The binder covered a largely helical face of its target, an Acidobacteriota protein with a ribosomal L7Ae/L30e/S12e/Gadd45 domain. On that face, a hydrophobic patch lay beside a partly polar helix, with basic side chains along one edge. The binder was an antibody Fv, with residues numbered sequentially along each chain. All structures and binding outcomes here were predicted by computer, and none was measured.

Target sequence: MTKDQAVASPETLFGFAVRARILLVGRDNIARARGRLHFVLVTEDLSANSRDEILEDFRHYPVVACYTSAELEKLLGVRNTKVVGFRKSTLAQSIYLALKEHRIHSPA

Starting heavy and light chains: VH: EVQLVESGGGLVQPGGSLRLSCAASGFTFEAYHMSWVRQAPGKGLEWVSLILYFGGITYYADSVKGRFTISRDNSKNTLYLQMNSLRAEDTAVYYCARGTASIDSSYFEVWGQGTLVTVSS VL: DIQMTQSPSSLSASVGDRVTITCQASQDIDDDVNWYQQKPGKAPKLLIYDADNLYTGVPSRFSGSGSGTDFTFTISSLQPEDIATYYCQQSWEIPYTFGQGTKVEIK

Backbone model:
């Protein structure tokens, strides 16, 4: 097995994501992005019904499920947030690579 | 006014090493992700490596992983590529390319003139 | 990894002709395709980004279209200075990948 290159932890990358303003917090802001997203993150503490609704709404994007809402608040400084969109960018691609093992949806 | 100028190419034996430099001017270097892209003689373009604007995070093509190291010195407006364990298939012109700022899609809008690396026994 | 299959590998056309080059991605990449021109001995030059946006200073005879997996680059009226090799490149995910190139010549 070849040794993998170090992929930066998502925790390291999130500080830069906030500074670069690539985050869209919540379903309404993500809907207004009008297709300029790389992927969507949902929290693990989202109910099954809410998750199903989110996956239908955002079926056109990759979706990852990672962190609780409380963990996301520590990482991003956002409160009571269970859905975050990441705008198209090199930084979003970098974050997605670090979270790809937590993917729960891929568009066709 | 925006310029990227590569240097450090040359002839090297298989298994050898070279360090490429790319001097940037005319723009805020630390605001941009940077890449190396190479082109073997008579062949197409191949992306080699990416470094994010803050310098701590790097990515590599599978063909160079473990052998090449990209780095940057934002205080000197300079991008580097350390190439170790060189092989004949690494023979190419190496281009320094400016990526986009953090918001836009990843395209290469500024390129250097390239520096030739020849690996031959 | 995303493969970009570019067609044709080469073509020959007369000044004033309409030239069309295609790229096919191995998966849906939205509109994240860029097109470059490279003249012999020179670095590539960006012409079109995000499938259909003309880069600043690029003549309007160049255009791009497509989304998903199928993309087209067009020169509406070929000029002598357009002799070059043209490349598509996907920017949807790392590692970024290029098509193999299309060499355009004048008859």
């Amino acid at each position: 097995m070849t040794k993998d290159q170090a992929v930066a932890s998502p925790e390291t990358l999130f500080g830069f994501a906030v500074r670069a303003r690539i985050l869209l917090v919540g379903r309404d802001n993500i809907a207004r992005a009008r297709g300029r997203l790389h992927f969507v993150l949902v929290t693990e503490d989202l109910s099954a019904n809410s998750r199903d609704e989110i996956l239908e709404d955002f079926r056109h994007y990759p979706v990852v499920a990672c962190y609780t809402s409380a963990e996301l608040e520590k990482l991003l400084g956002v409160r009571n947030t269970k859905v975050v969109g990441f705008r198209k960018s090199t930084l979003a691609q970098s974050i997605y690579l670090a979270l790809k093992e937590h993917r729960i949806h891929s568009p066709a | 006014e925006v310029q990227l100028v590569e240097s450090g190419g040359g002839l090297v034996q298989p298994g050898g090493s070279l360090r490429l430099s790319c001097a940037a001017s005319g723009f805020t270097f630390e605001a941009y992700h940077m890449s190396w892209v190479r082109q073997a003689p008579g062949k197409g373009l191949e992306w080699v490596s990416l470094i994010l604007y803050f310098g701590g995070i790097t990515y590599y093509a599978d063909s160079v992983k473990g052998r090449f190291t990209i780095s940057r010195d934002n205080s000197k407006n300079t991008l580097y590529l350390q190439m170790n364990s060189l092989r004949a298939e690494d023979t190419a012109v190496y281009y320094c390319a400016r990526g986009t700022a953090s918001i836009d899609s990843s395209y290469f809008e500024v390129w250097g003139q390239g520096t030739l690396v020849t690996v031959s026994s | 990894d995303i493969q970009m299959t570019q067609s044709p590998s080469s073509l020959s056309a007369s000044v004033g002709d309409r030239v069309t080059i295609t790229c096919q991605a191995s998966q849906d990449i939205d509109d994240d395709v860029n097109w470059y021109q490279q003249k012999p001995g020179k670095a590539p030059k960006l012409l079109i980004y995000d499938a259909d946006n003309l880069y600043t200073g690029v003549p309007s005879r160049f255009s791009g279209s497509g989304s998903g997996t199928d993309f087209t680059f067009t020169i509406s009226s070929l000029q002598p200075e357009d002799i070059a090799t043209y490349y598509c490149q996907q920017s949807w995910e790392i590692p970024y990948t290029f098509g193999q190139g299309t060499k355009v010549e004048i008859k």

Initially, heavy Phe54 and Ile57 covered the target's Phe16 and Leu13, while heavy Tyr59 and light Tyr96 hydrogen-bonded to its Ser94 and Gln93. Light Asp30, Asp31 and Asp32 all formed salt bridges with its Lys88. Below, binder residues are labelled heavy or light, and the others belong to the target. Each round was compared with the parent sequence, the best design up to then.

In round 1, heavy p.Thr58Met and p.Asp104Tyr with light p.Trp92Tyr were predicted to weaken binding greatly. Light Trp92 had rested against His38, whereas the two heavy residues had only grazed the target. Shrinking the ring may have cost that packing, but the variant had no reliable pose from which to judge.

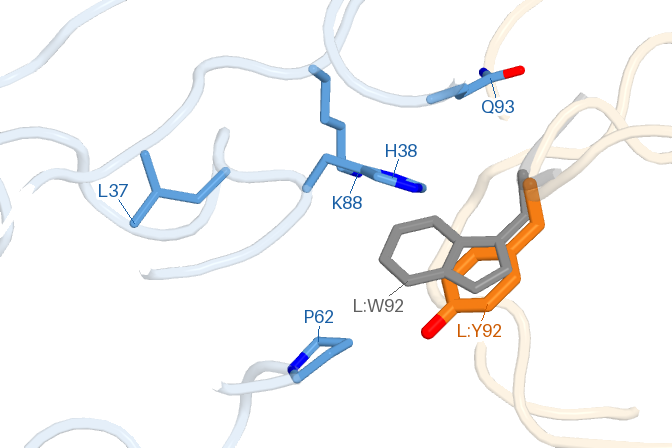
Light p.Trp92Tyr is overlaid on the earlier pose near His38 and Gln93, with the old side chain gray, the new one orange and target residues blue. Dashes in these pictures mark polar contacts in a single prediction; only those that persist from model to model count as bonds in the text.

As a result of heavy p.Phe54Tyr in round 2, much predicted affinity was lost. Heavy Phe54 had lain against Phe16, and the variant could not be placed with confidence. The contacts did not explain so large an effect from one hydroxyl group.

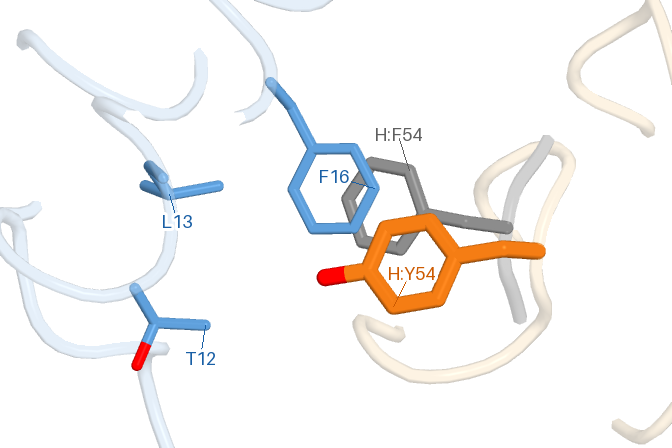
Heavy p.Phe54Tyr is overlaid on the earlier pose beside Leu13 and Phe16.

Following heavy p.Phe54Trp and p.Ile57Met with light p.Trp92Arg in round 3, the complex showed severely impaired predicted binding. The old residues had covered Phe16, Ala8, Leu13 and His38. Reshaping three hydrophobic contacts, one into a charge, may have been too disruptive, though no dependable pose emerged.

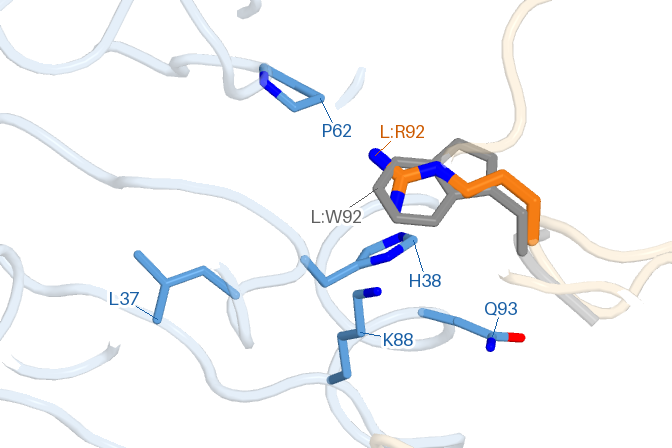
Light p.Trp92Arg is overlaid on the earlier pose near His38 and Pro62.

Round 4 assessed the variant with heavy p.Tyr53His, p.Ile57Phe and p.Thr58Pro, whose predicted binding was far weaker than that of the parent sequence. Of these positions, only heavy Ile57 had made substantial contact, with Ala8 and Leu13. A bulky ring beside a backbone-restricting proline might have distorted CDR-H2, but the pose was too uncertain to tell.

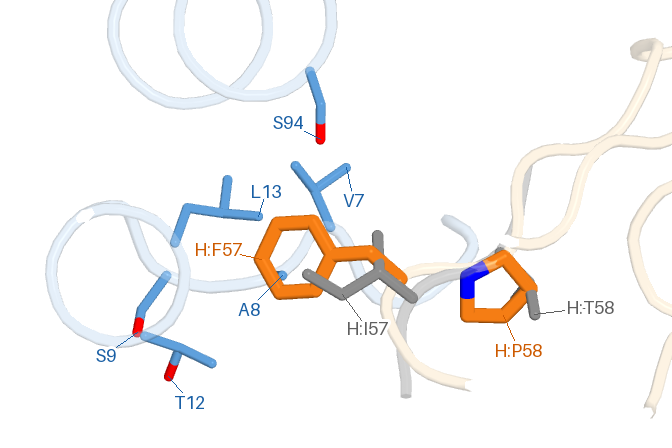
Heavy p.Ile57Phe and p.Thr58Pro are overlaid on the earlier pose near Ala8 and Leu13.

In round 5, light p.Asp32Ser was predicted to strengthen binding. The aspartate had pressed against Lys88 in a salt bridge, while the serine only brushed it. With two other aspartates already serving that lysine, a third may have cost more in charge crowding and lost hydration than it returned. This mutation was carried forward.

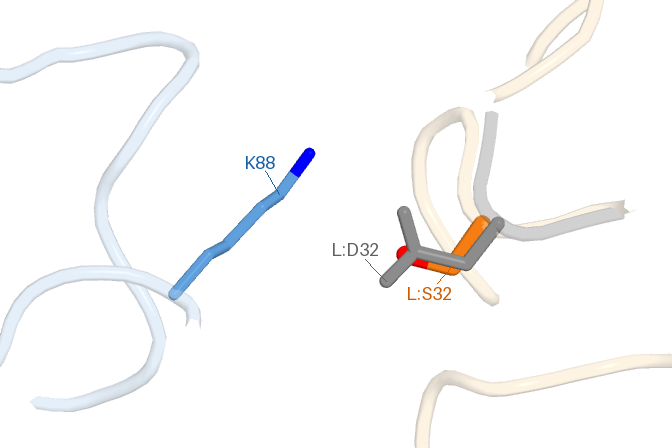
Light p.Asp32Ser is shown beside Lys88.

As a result of heavy p.Gly55Pro, p.Ile57Val and p.Ala101Asp in round 6, predicted affinity was gained. Heavy Pro55 met Phe16, which the glycine had not steadily reached, and heavy Val57 kept Leu13 but released Ala8. Heavy Phe54 added Leu91, while position 101 remained out of steady contact. The light chain lost packing on Leu97 and a salt bridge to Lys100. A stiffer loop covering more hydrophobic surface plausibly outweighed these losses, although no mutation was tested alone. All three joined the parent sequence.

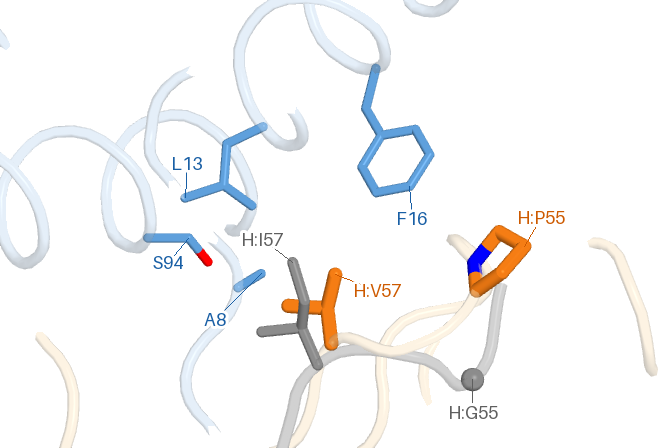
Heavy p.Ile57Val and p.Gly55Pro are shown with Ala8, Leu13 and Phe16.

Following heavy p.Phe54Tyr, p.Thr100Asp and p.Ile103Glu in round 7, the complex showed essentially unchanged predicted binding. Heavy Tyr54 preserved the packing on Phe16 and Leu91, so the penalty in round 2 apparently depended on context. Heavy Glu103 replaced glancing contacts with a backbone-to-backbone hydrogen bond to Thr90, and heavy position 100 stayed unengaged. The parent sequence stood.

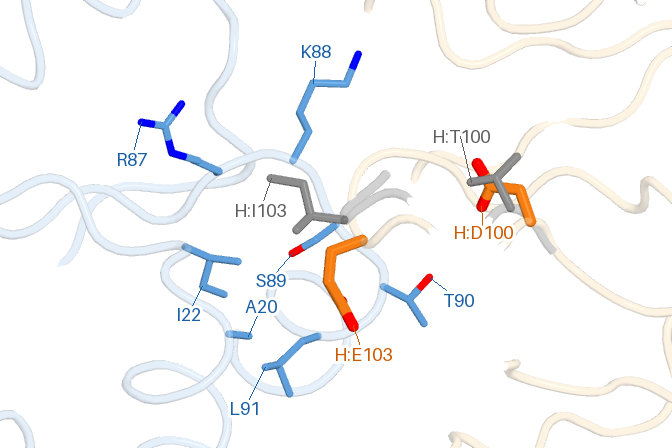
Heavy p.Ile103Glu and p.Thr100Asp are shown with Ile22, Arg87 and Thr90.

Round 8 assessed the heavy p.Thr58Ile variant, whose predicted binding was on par with that of the parent sequence. Threonine had skimmed Gln5 and Ala6, and isoleucine skimmed only Ala6. Extra hydrophobicity probably had little to bury at this rim position, and the mutation was not kept.

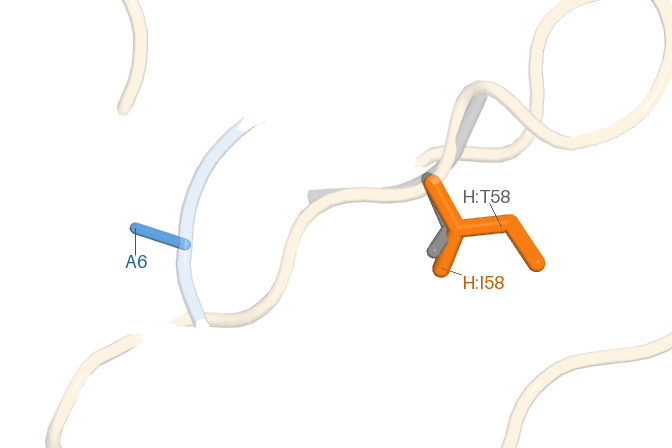
Heavy p.Thr58Ile is shown near Ala6.

In round 9, heavy p.Phe54Tyr and p.Ser106Thr with light p.Ser91Ala were predicted to leave binding about the same. Heavy Tyr54 again covered Phe16 and Leu91, and heavy Thr106 retained the serine's hydrogen bonds to Thr90 and Gln93. Light position 91 bonded to Gln93 through its backbone, which alanine could equally supply. Despite a new salt bridge from heavy Asp104 to Arg87, the parent sequence remained.

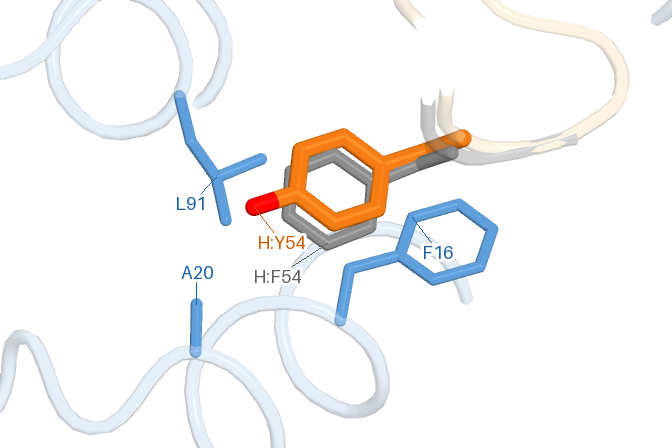
Heavy p.Phe54Tyr is shown with Phe16, Ala20 and Leu91.

As a result of heavy p.Leu52Tyr, p.Tyr59Lys and p.Asp104Gln in round 10, predicted affinity fell sharply. Heavy Leu52 had sat against Thr90, heavy Tyr59 had engaged Ser94 and Leu97, and heavy Asp104 had just reached Ser89. No trustworthy pose resulted, perhaps because two supports on the same helix were altered together.

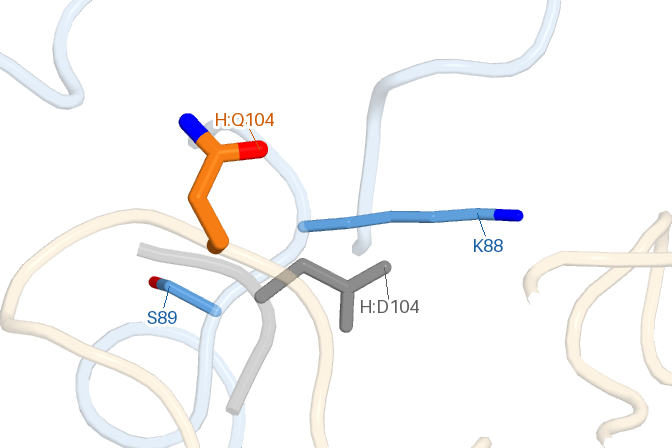
Heavy p.Asp104Gln is shown near Lys88 and Ser89.

Following light p.Asp28Gly, p.Asp30His and p.Ser91Leu in round 11, the complex showed improved predicted binding. Light Gly28 formed a backbone-to-backbone hydrogen bond with Ala108, which the aspartate had merely grazed. Light His30 gave up the Lys88 salt bridge to lie against His60 and Tyr61 and bond to the His60 backbone. Light Leu91 kept the backbone bond to Gln93.

Elsewhere, light Asp50 paired with Lys88 and heavy Asp104 engaged Arg36 and Arg87, while heavy Ser106 lost its bond to Gln93. A less acidic CDR-L1 may have been freer to reach new surface, but the credit belonged to the set, and all three were carried forward.

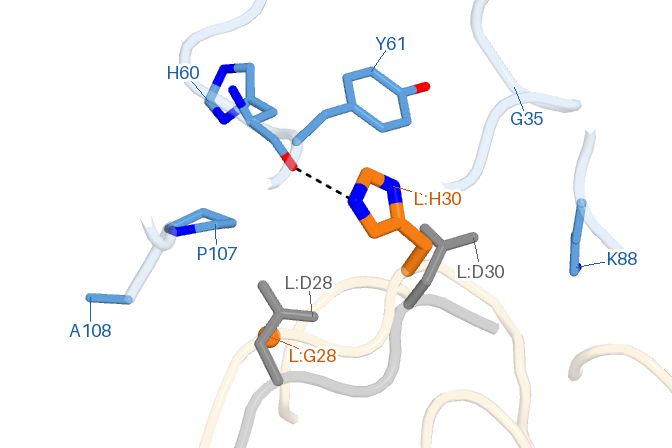
Light p.Asp30His and p.Asp28Gly are shown with His60, Tyr61, Lys88 and Ala108.

Round 12 assessed the heavy p.Ile103Val variant, whose predicted binding roughly matched that of the parent sequence. Both side chains nestled against Ile22 and Arg87, suggesting that isoleucine's extra carbon was dispensable. The mutation was not adopted.

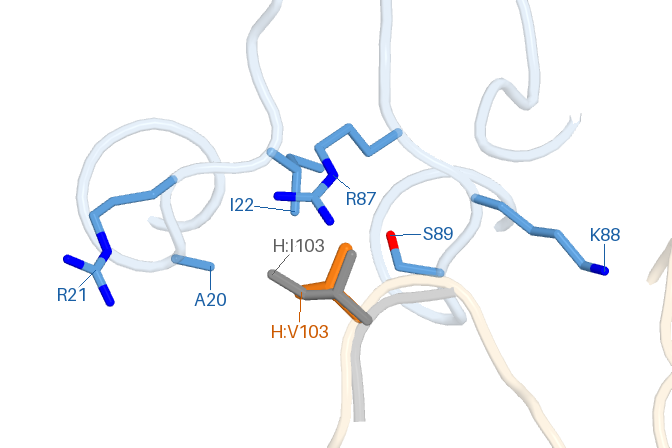
Heavy p.Ile103Val is shown with Ile22 and Arg87.

In round 13, heavy p.Leu52Tyr and p.Gly56Trp with light p.Trp92Phe were predicted to weaken binding markedly. The pose shifted, heavy Tyr52 loosened from Thr90, and heavy Trp56 found no steady partner. Light Phe92 kept His38 and added Pro62 and Tyr96 but lacked the backbone bond to Gln93. Packing on Leu91, Ser94 and Arg87 also disappeared despite gains elsewhere, suggesting that the added CDR-H2 bulk displaced the binder.

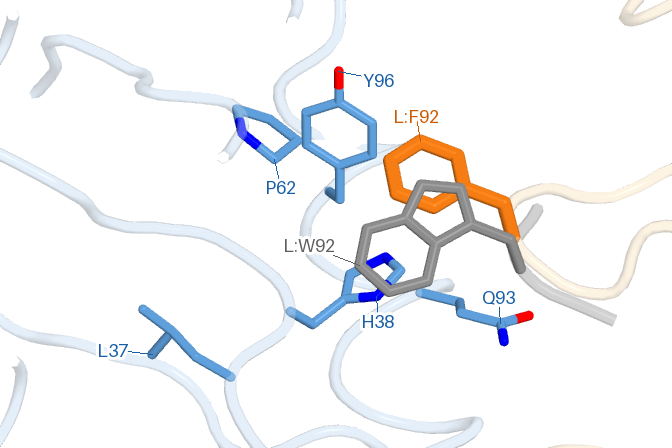
Light p.Trp92Phe is shown with His38, Pro62, Gln93 and Tyr96.

As a result of heavy p.Leu52Val, p.Tyr59Glu and p.Asp104Arg in round 14, a great deal of predicted affinity was lost. Heavy Val52 scarcely reached Thr90, and heavy Glu59 kept the Ser94 hydrogen bond without the ring's packing on Ser94 and Leu97. Heavy Arg104 forfeited the salt bridges to Arg36 and Arg87, as expected for a positive charge facing two others. Any of these could have contributed.

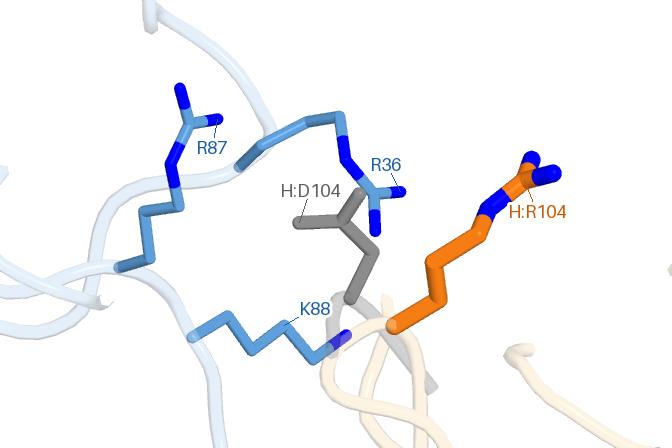
Heavy p.Asp104Arg is shown with Arg36, Arg87 and Lys88.

Following heavy p.Leu52Ile and p.Ser106Leu with light p.Asp50Thr in round 15, the complex showed strongly impaired predicted binding. Heavy Ile52 only brushed Thr90, hinting that leucine's shape mattered, and heavy Leu106 remained marginal. Light Thr50 lost the Lys88 salt bridge, and heavy Tyr59 lost its packing. New hydrogen bonds from heavy Asp101 to Thr90 evidently did not compensate.

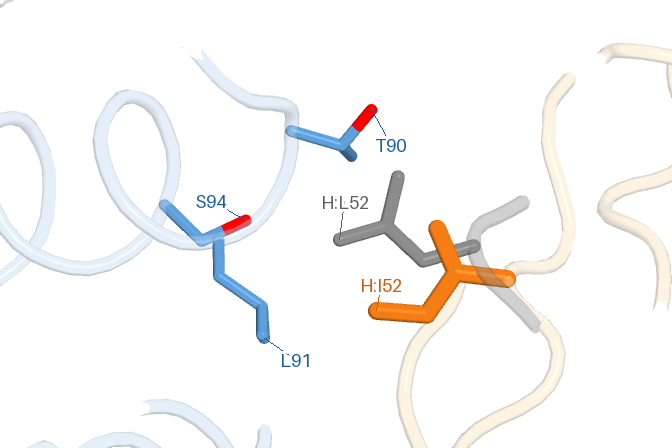
Heavy p.Leu52Ile is shown with Thr90, Leu91 and Ser94.

Round 16 assessed the variant with heavy p.Phe54Ala and p.Tyr59Ile and light p.Ile94Gln, whose predicted binding was weaker than that of the parent sequence. Heavy Ala54 abandoned Phe16, Ala20 and Leu91, while heavy Ile59 kept Leu97 but lost Ser94. Light Gln94 traded Leu97 for hydrogen bonds to Gln93, Ser94 and the Thr90 backbone. These apparently could not repay two missing rings and the loss of light Asp50's salt bridge.

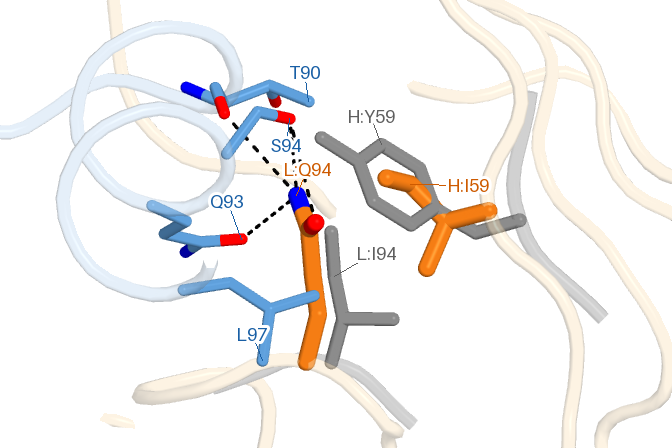
Light p.Ile94Gln and heavy p.Tyr59Ile are shown with Thr90, Gln93, Ser94 and Leu97.

In round 17, heavy p.Leu50Tyr and p.Gly56Asp with light p.Leu91Tyr were predicted to weaken binding greatly. Each added contact: heavy Tyr50 with Thr90, heavy Asp56 with Lys3, and light Tyr91 with Lys88. However, light Asp50 lost Lys88 and heavy Phe54 lost Leu91, so the larger side chains may have disturbed better interactions than they made.

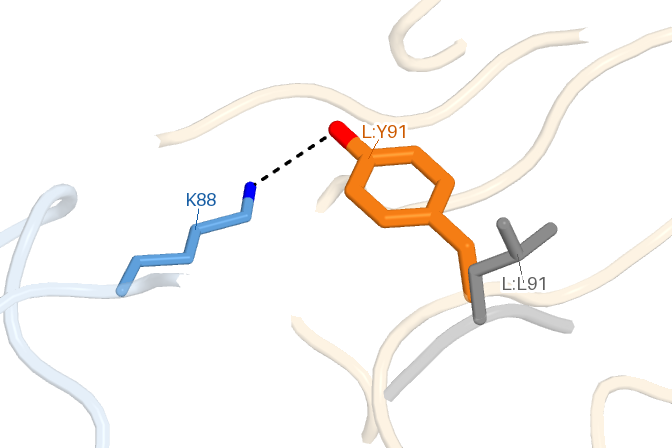
Light p.Leu91Tyr is shown beside Lys88.

The best design overall came from round 11. It carried heavy p.Gly55Pro, p.Ile57Val and p.Ala101Asp with light p.Asp28Gly, p.Asp30His, p.Asp32Ser and p.Ser91Leu. Its interface was confidently modelled, and its predicted binding far exceeded that of the start.

Final heavy and light chains: VH: EVQLVESGGGLVQPGGSLRLSCAASGFTFEAYHMSWVRQAPGKGLEWVSLILYFPGVTYYADSVKGRFTISRDNSKNTLYLQMNSLRAEDTAVYYCARGTDSIDSSYFEVWGQGTLVTVSS VL: DIQMTQSPSSLSASVGDRVTITCQASQGIHDSVNWYQQKPGKAPKLLIYDADNLYTGVPSRFSGSGSGTDFTFTISSLQPEDIATYYCQQLWEIPYTFGQGTKVEIK

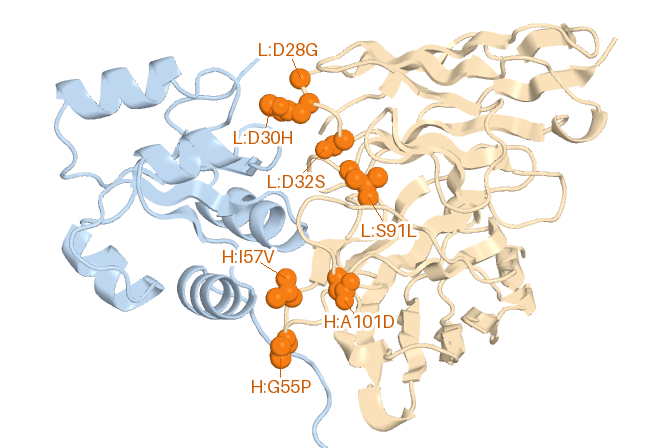
The whole final complex is shown with the target pale blue, the binder pale orange and side chains differing from the start as orange spheres.

For this target, the predictions favored hydrophobic cover over Leu13, Phe16, Ala20 and Leu91, supplied by an aromatic ring at heavy 54 and compact Pro55 and Val57. Along the adjoining helix they favored heavy Leu52 against Thr90, heavy Tyr59 on Ser94 and Leu97, and light-chain hydrogen bonds to Gln93. Light Trp92 suited His38, light His30 suited His60 and Tyr61, and isoleucine or valine at heavy 103 suited Ile22.

The basic edge favored selectively placed acids: heavy Asp104 for Arg36 and Arg87, and light Asp31 and Asp50 for Lys88, with neutral light Ser32 hydrogen-bonding alongside. Though mostly drawn from combined mutations, the predictions argued against crowding acids around Lys88, facing the arginines with positive charge, adding bulk at heavy 52 or 56, and trading aromatic packing for polar contacts.